Interviewer: The target is a response regulator from Bacteroidota, possibly a single domain of it: MYRNTTAAKTLNCITDIKLIMDKNRIVLLADDDEDDRFIFQEALADVDPSVVFFSSNNGCEALERLGTRGFSPDIIFMDINMPVMNGIECLKKIKESKNYNKIPVIMYSTSGNDDARQECINLGANGFIQKPFSMMKMRDEIKNAMDSLSE

The starting binder is a nanobody, with both chains numbered sequentially: EVQLQASGGGLVQAGGSLRLSCAASGRIDSRYTMAWFRQAPGKEREFVTAILLANGSTSYTDSVKGRFTISRDNAKNTVYLEMNSLKPEDTAVYYCATSSNYYGSYELLPSDMQYWGQGTQVTVSS

In silico complex, binder last:
């Protein structure tokens, strides 16, 4: 069951979810921290309340969602440090897959050191964001990433 | 396969102004961030400012805030750097650079850039 609370609409069934996914931009966040996921969802709703938001707790869970029939996010935000499967491992699997390798992936981390940024880009990430210290900056970063990758 | 041509450098007295241009050609589109970096003699190349072509969002290093303004002309695929209240410590070779990857609004690193223009010299005399 997909989490569907970022849109202004109430989703009533799987058919309604698929119709909204066909009409609206879809964002997947993989992040193991429940507070970070909640804050991200709040910021995303401020940026664009029509976006349909899904989240996963780790890389394995994100890959399982990607394998779900009919699920095709427009952009993935991926935390690096997650249990079970970290974000770098998950990024590699996504970009090696012919089914998912065209989905834009923005790495999303508390640390922005140069080595991690370069490793992610070399593996095919479409960007790298250091987690912002303020809600205003978080909204700006999400908006800019979505605007940059909208096509 | 983006090509960048920077121009507009020169010699100016402290307190003066200069306007740099960076014209982009090739396969450039709204995904790209255009940035200016600078390198003073004996120093590492450092971030100055950037603009996201998709929506015009800008960022600046602290030492130039309020004095420098980056802008874009979408029709010409050109970005400009208006430098006002110039100081001798602004003396450097200025480089424009670009990347199709999004790195956020914090300071960019030289290693984040995919393409570089040739530098243009800015010299600020006291």
């Amino acid at each position: 069951m997909y989490r569907n609370t970022t849109a202004a609409k109430t989703l009533n069934c799987i058919t309604d979810i698929k119709l909204i996914m066909d009409k609206n931009r879809i964002v997947l966040l993989a992040d193991d921290d429940e507070d970070d996921r909640f804050i991200f969802q709040e910021a995303l709703a401020d940026v664009d309340p029509s976006v349909v938001f899904f989240s996963s707790n780790n890389g394995c869970e994100a890959l399982e969602r990607l394998g779900t029939r009919g699920f095709s996010p427009d952009i993935i935000f991926m935390d690096i440090n997650m249990p079970v499967m970290n974000g770098i491992e998950c990024l590699k699997k996504i970009k090696e897959s012919k089914n998912y390798n065209k989905i834009p992936v923005i790495m999303y981390s508390t640390s922005g050191n140069d080595d991690a940024r370069q490793e992610c880009i070399n593996l095919g990430a479409n960007g790298f964001i250091q987690k912002p210290f303020s809600m205003m900056k978080m909204r700006d970063e999400i908006k800019n990433a979505m605007d940059s990758l909208s096509e | 396969e983006v090509q960048l041509q920077a121009s507009g450098g020169g010699l100016v007295q402290a307190g003066g102004s200069l306007r740099l241009s960076c014209a982009a050609s090739g396969r450039i589109d709204s995904r790209y961030t255009m940035a200016w970096f600078r390198q003073a003699p004996g120093k590492e190349r450092e971030f100055v400012t950037a603009i996201l072509l998709a929506n015009g969002s800008t960022s600046y290093t602290d030492s130039v805030k309020g004095r420098f303004t980056i802008s874009r002309d979408n029709a010409k695929n050109t970005v400009y750097l208006e430098m006002n209240s110039l100081k001798p410590e602004d003396t450097a070779v200025y480089y424009c650079a670009t990347s199709s990857n999004y790195y956020g609004s914090y300071e960019l690193l030289p290693s984040d850039m995919q393409y570089w223009g040739q530098g243009t010299q800015v010299t600020v005399s006291s």

Designer: All structures and binding outcomes here are predicted, not measured.

Interviewer: Should the binder's Tyr102His variant bind worse than the starting sequence?

Designer: Yes, far worse by prediction. Tyr102, in the CDR3 loop, pairs its backbone with target Asn126 and Phe128, rests against Ile129, Asn144 and Ala145, and hydrogen-bonds to Glu141 and Asn144. With histidine, no reliable binding arrangement emerges. Its smaller, more polar ring may suit this partly hydrophobic patch poorly.

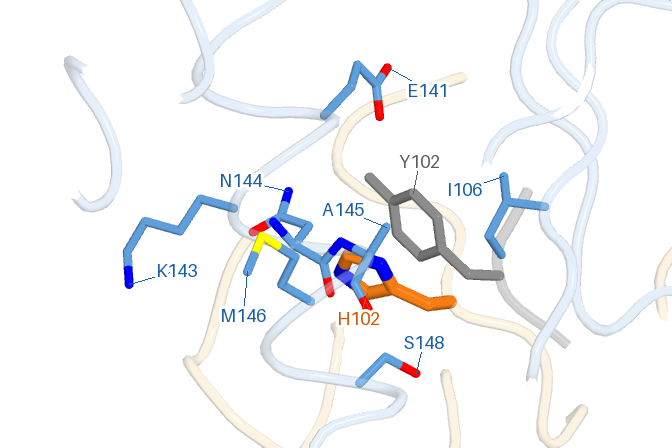
Tyr102His on the parent's pose, with the old side chain gray, the new one orange, and target residues including Glu141, Asn144 and Ala145 blue. Throughout, dashed lines are the polar contacts of just the one model drawn; the description keeps to bonds found in a majority of the models.

Interviewer: Is Tyr102Gln with Tyr103Gln predicted to bind more strongly?

Designer: No, it is predicted to bind more weakly. The binder's Tyr103 ordinarily lies against target Ile121 and Phe128, and the variant cannot be placed with confidence. Flexible, polar glutamines probably cannot replace the broad surfaces of these neighbouring rings.

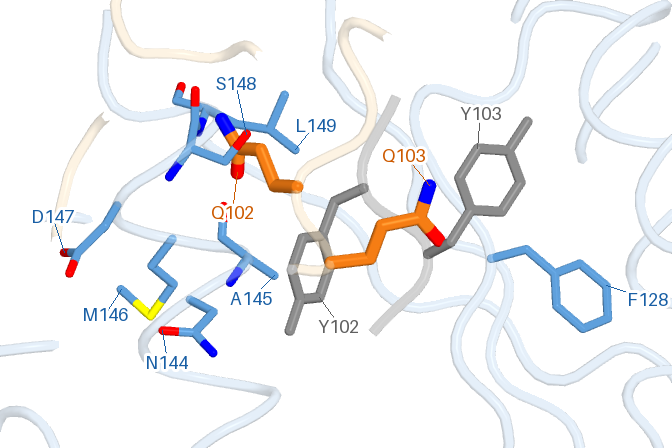
Tyr102Gln and Tyr103Gln on the parent's pose, with target Phe128, Asn144 and Ala145.

Interviewer: If the binder carried Ser105Tyr, would binding get stronger?

Designer: No, it is expected to weaken greatly. Ser105 in CDR3 hydrogen-bonds to target Glu141 through both backbone and side chain. The variant's position is uncertain, but tyrosine may be too bulky for that close approach.

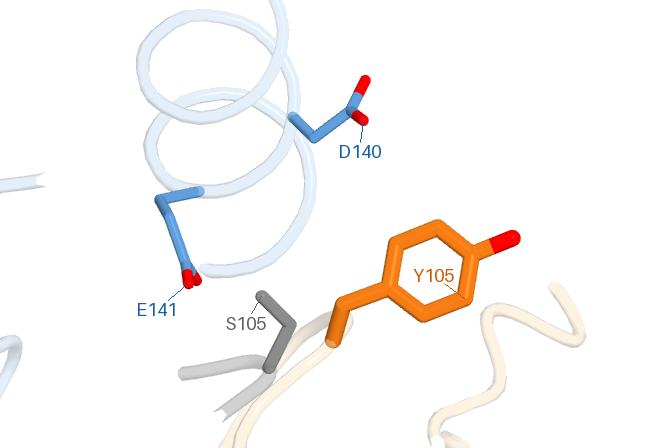
Ser105Tyr on the parent's pose, with target Asp140 and Glu141.

Interviewer: Tell me whether Tyr106Arg with Asp112Tyr affects binding.

Designer: It seems to: predicted binding weakens sharply, with no dependable pose. In the parent's CDR3, Tyr106 hydrogen-bonds to target Arg117 and the Phe128 backbone and touches Ile129 and Gln130. Binder Asp112 forms a salt bridge with that same arginine. Removing the bridge while adding a positive charge nearby could explain the loss.

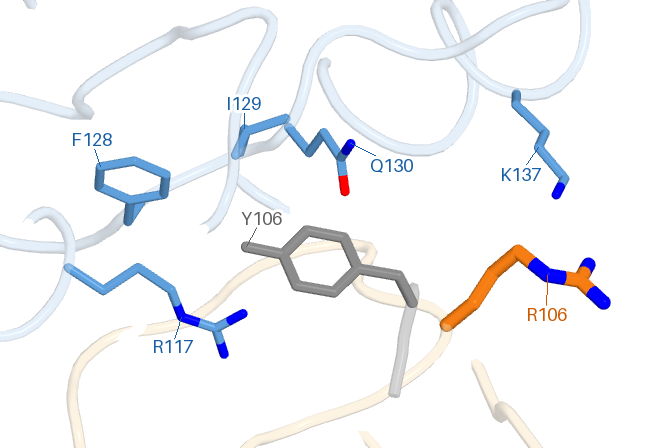
Tyr106Arg on the parent's pose, with target Arg117, Phe128 and Gln130.

Interviewer: Evaluate Arg31Tyr, Tyr102Leu, Tyr103Phe and Leu109Phe together: better, worse or equivalent?

Designer: A far worse binder, as modelled. In the parent, the backbone of Arg31 in CDR1 hydrogen-bonds to target Ser148, and Leu109 in CDR3 leans on target Asp114 and Arg117. The variant has no convincing placement. Losing the ring at binder position 102 may matter, but no substitution can be singled out.

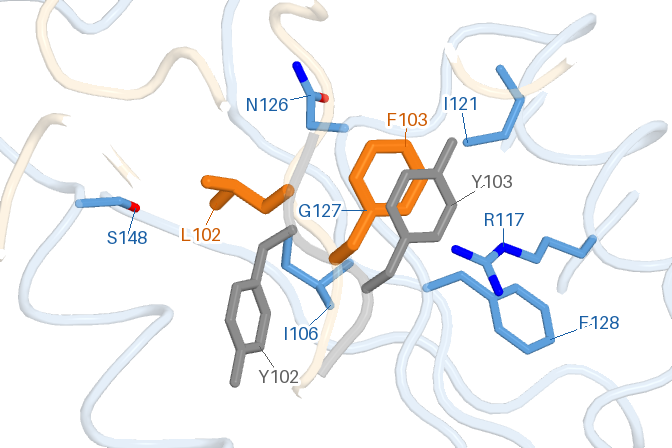
Tyr102Leu and Tyr103Phe, with target Ile121, Asn126 and Phe128.

Interviewer: Should Asn101Asp bind worse than the parent sequence?

Designer: Yes, the prediction is much worse. Asn101 in CDR3 sits against target Ile121 and Asn126. Aspartate has nearly the same shape, yet yields no trustworthy complex, which suggests a cost to burying charge beside the hydrophobic isoleucine.

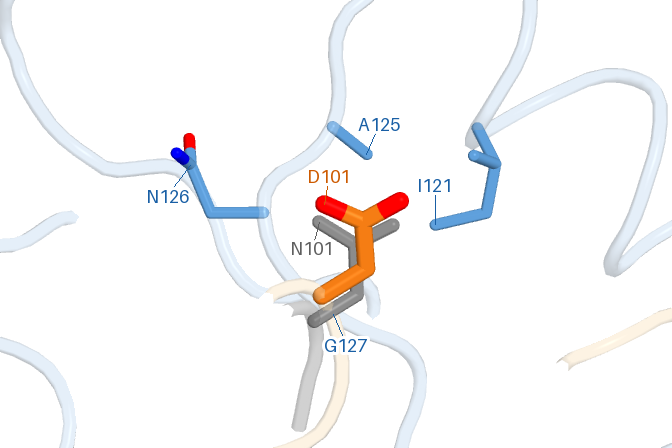
Asn101Asp on the parent's pose, with target Ile121 and Asn126.

Interviewer: Is Leu52Asn with Ala54His predicted to bind more strongly?

Designer: No, the computed binding is far weaker. In CDR2, Leu52 touches target Asn144 and Ala54 touches target Asp147, both on a helix. How the variant would sit is unclear. Asparagine may sacrifice nonpolar contact, or histidine may crowd the helix.

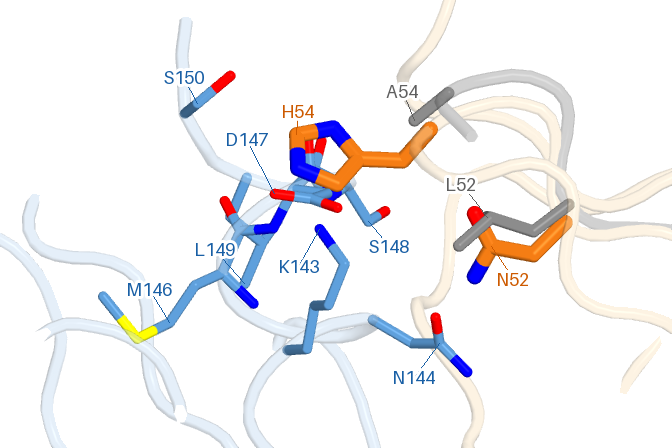
Ala54His and Leu52Asn on the parent's pose, with target Asn144, Asp147 and Ser148.

Interviewer: With Tyr102Gly and Tyr103Phe, would binding get stronger?

Designer: No, it is predicted to fall steeply, without a settled pose. Phenylalanine preserves the ring facing target Ile121 and Phe128, whereas glycine removes the whole side chain facing Ile129 and Ala145 and may loosen the loop. Glycine seems the likelier cause, though it is not isolated here.

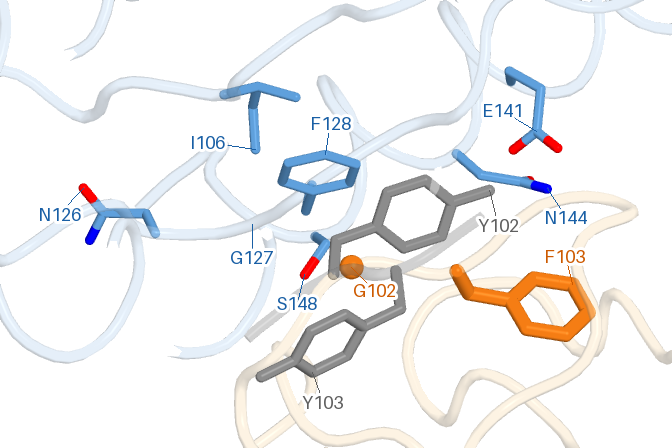
Tyr102Gly and Tyr103Phe on the parent's pose, with target Phe128, Glu141 and Asn144.

Interviewer: Tell me whether combining Tyr102Arg, Tyr103Gln, Tyr106Gln and Leu109Gln affects binding.

Designer: It appears to: modelled binding is much weaker, and the orientation is unresolved. These polar replacements probably strip CDR3 of the nonpolar surface that covers target Ile121, Phe128 and Ile129. The starting design remains the parent sequence.

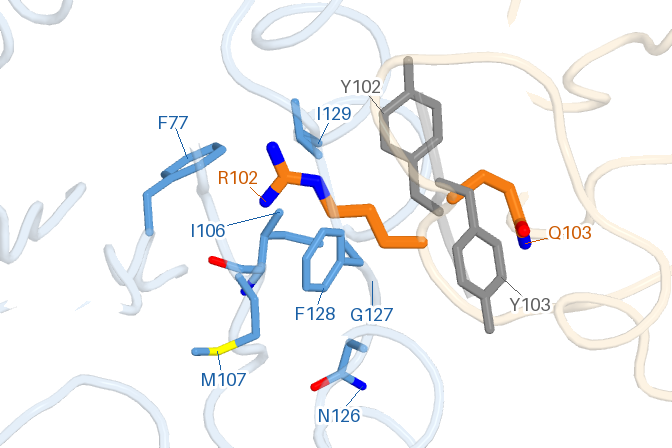
Tyr102Arg and Tyr103Gln on the parent's pose, with target Ile106, Phe128 and Ile129.

Interviewer: Evaluate Asn101Leu: better, worse or equivalent?

Designer: A better binder by prediction, so it becomes the parent sequence. Leucine meets target Ile121 and Asn126 just as asparagine does, but its hydrocarbon side chain plausibly suits the isoleucine better. Nearby, binder Gly104 gains backbone hydrogen bonds with target Phe128 and Gln130. Binder Tyr103 reaches target Arg117 as binder Leu109 leaves it, and binder Tyr106 loses its close fit against target Ile129 and Gln130.

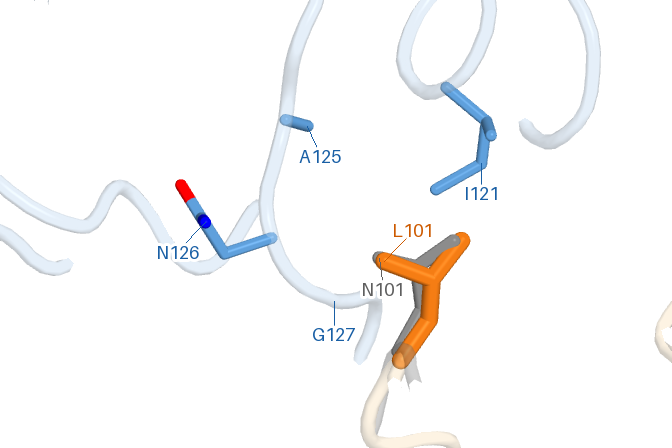
Asn101Leu, with target Ile121, Ala125 and Asn126.

Interviewer: Should adding Tyr102Phe, Tyr103Phe, Leu109Tyr and Met113Leu make binding worse than in this parent?

Designer: No, it is expected to improve, and all four carry forward. Phe102 gives up tyrosine's hydrogen bonds to target Glu141 and Asn144, but keeps the backbone pairing and also reaches target Ile106 and Leu149. That suggests the ring matters more than the hydroxyl. Phe103 keeps the same partners, Tyr109 touches target Arg117 as well as Asp114, and position 113 makes no lasting contact before or after. Binder Gly104 and Ser105 lose contacts with target Gln130. The gain belongs to the set as a whole.

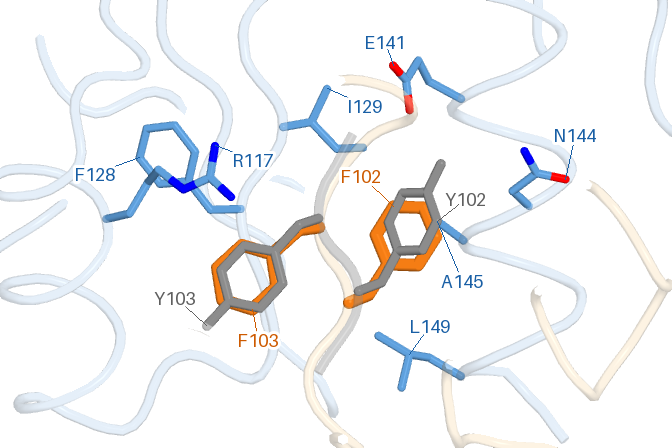
Tyr102Phe and Tyr103Phe, with target Arg117, Phe128, Ile129 and Leu149.

Interviewer: Is Phe103Leu with Ser111Ile predicted to bind more strongly?

Designer: No, it is predicted to bind far more weakly, so the parent stays. Where Phe103 lies against target Arg117, Ile121 and Phe128, leucine only grazes Arg117 and Phe128. Ile111 in CDR3 still touches target Gln118 but cannot make serine's hydrogen bond to Asp114. Either loss could contribute, despite a new contact between binder Tyr106 and target Gly112.

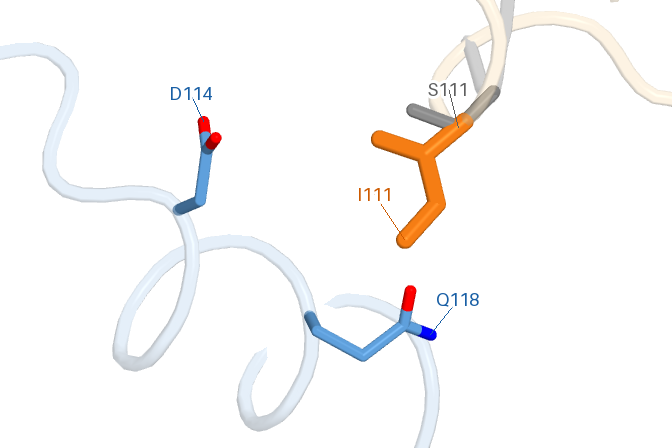
Ser111Ile, with target Asp114 and Gln118.

Interviewer: If the binder carried Tyr106Gly and Tyr109Arg, would binding get stronger?

Designer: Yes, in the prediction it would, and this becomes the parent sequence. Tyr106 by now only brushes target Gln130, so glycine, which makes no stable contact, probably costs little. Arg109 turns simple contact with target Asp114 into a salt bridge and hydrogen-bonds to the target's Gly112 backbone. These may outweigh lying against the positive target Arg117. Elsewhere, binder Arg31 and Leu52 gain contact with target Ser148, binder Gly104 loses its bond to target Phe128, and binder Ser111 lets go of target Asp114 and Gln118.

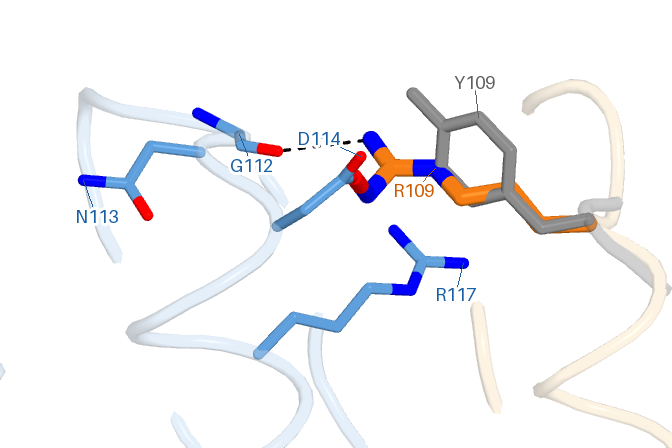
Tyr109Arg, with target Gly112, Asp114 and Arg117.

Interviewer: Tell me whether Ala54Lys with Phe103Glu affects binding.

Designer: It seems to: computed binding drops sharply, and neither is kept. Lysine might look suited to target Asp147, which Ala54 touches, but it is much larger. Glutamate replaces a ring with a charge beside hydrophobic target Ile121 and Phe128. Without a credible pose for the variant, both explanations remain tentative.

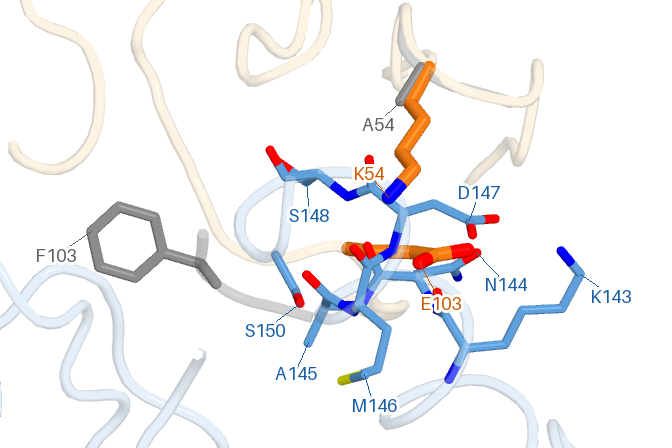
Phe103Glu and Ala54Lys on the parent's pose, with target Asn144, Asp147 and Ser148.

Interviewer: Evaluate Leu101Ile with Gly106Leu: better, worse or equivalent?

Designer: A better binder, as predicted, and both are kept. Ile101 stays against target Ile121 and trades Asn126 for Gly127. Where glycine offers no side chain, Leu106 nestles against target Arg117, Phe128, Ile129 and Gln130. Binder Glu107 gains a backbone hydrogen bond to target Arg117, while the recent Arg31 and Leu52 contacts with target Ser148 and the Arg109 bond to target Gly112 disappear. Filling the space at 106 plausibly helps, though the substitutions are not separated.

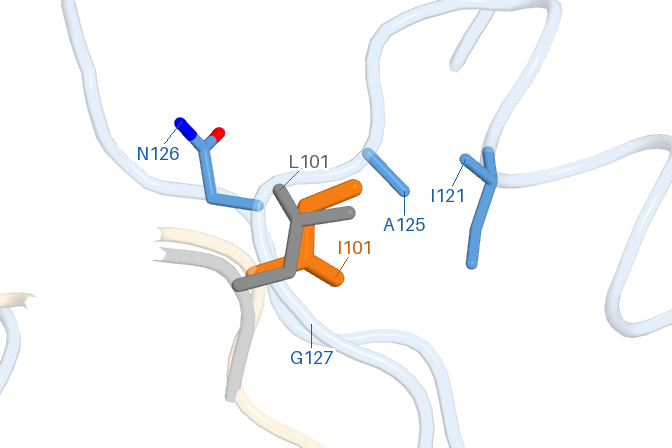
Leu101Ile, with target Ile121, Asn126 and Gly127.

Interviewer: Which design is best overall?

Designer: That variant, which is predicted to bind far better than the start and has a confidently modelled interface. It carries Asn101Ile, Tyr102Phe, Tyr103Phe, Tyr106Leu, Leu109Arg and Met113Leu.

Its sequence is: EVQLQASGGGLVQAGGSLRLSCAASGRIDSRYTMAWFRQAPGKEREFVTAILLANGSTSYTDSVKGRFTISRDNAKNTVYLEMNSLKPEDTAVYYCATSSIFFGSLELRPSDLQYWGQGTQVTVSS

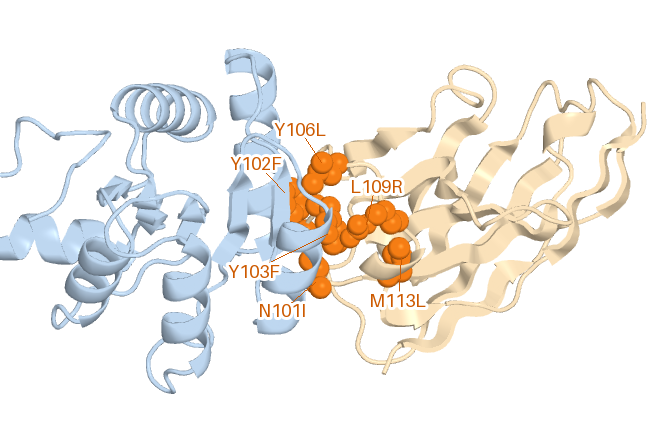
The final complex, with the target pale blue, the binder pale orange and side chains that differ from the start as orange spheres.

Interviewer: What does this target want from a binder?

Designer: The predictions favor a hydrophobic stretch of CDR3 along the target strand from Gly127 to Gln130, with the backbone of binder position 102 paired to target Asn126 and Phe128. On the binder, they favor leucine or isoleucine at 101 and aromatic rings at 102 and 103, where phenylalanine suffices. Leucine fits at 106, although an improved variant also tolerates glycine there.

Around that core, they favor polar partners: binder Ser105 for target Glu141, Arg109 for target Asp114, and Asp112 for target Arg117. In CDR2, Leu52, Ala54 and the unvaried Asn55 meet the target helix around Asn144 and Asp147.

They disfavor aspartate at binder position 101, histidine at 102 and bulky tyrosine at 105. Less certainly, because the evidence comes from combined substitutions, they also disfavor large residues at 54 and any loss of the ring at 102 or 103.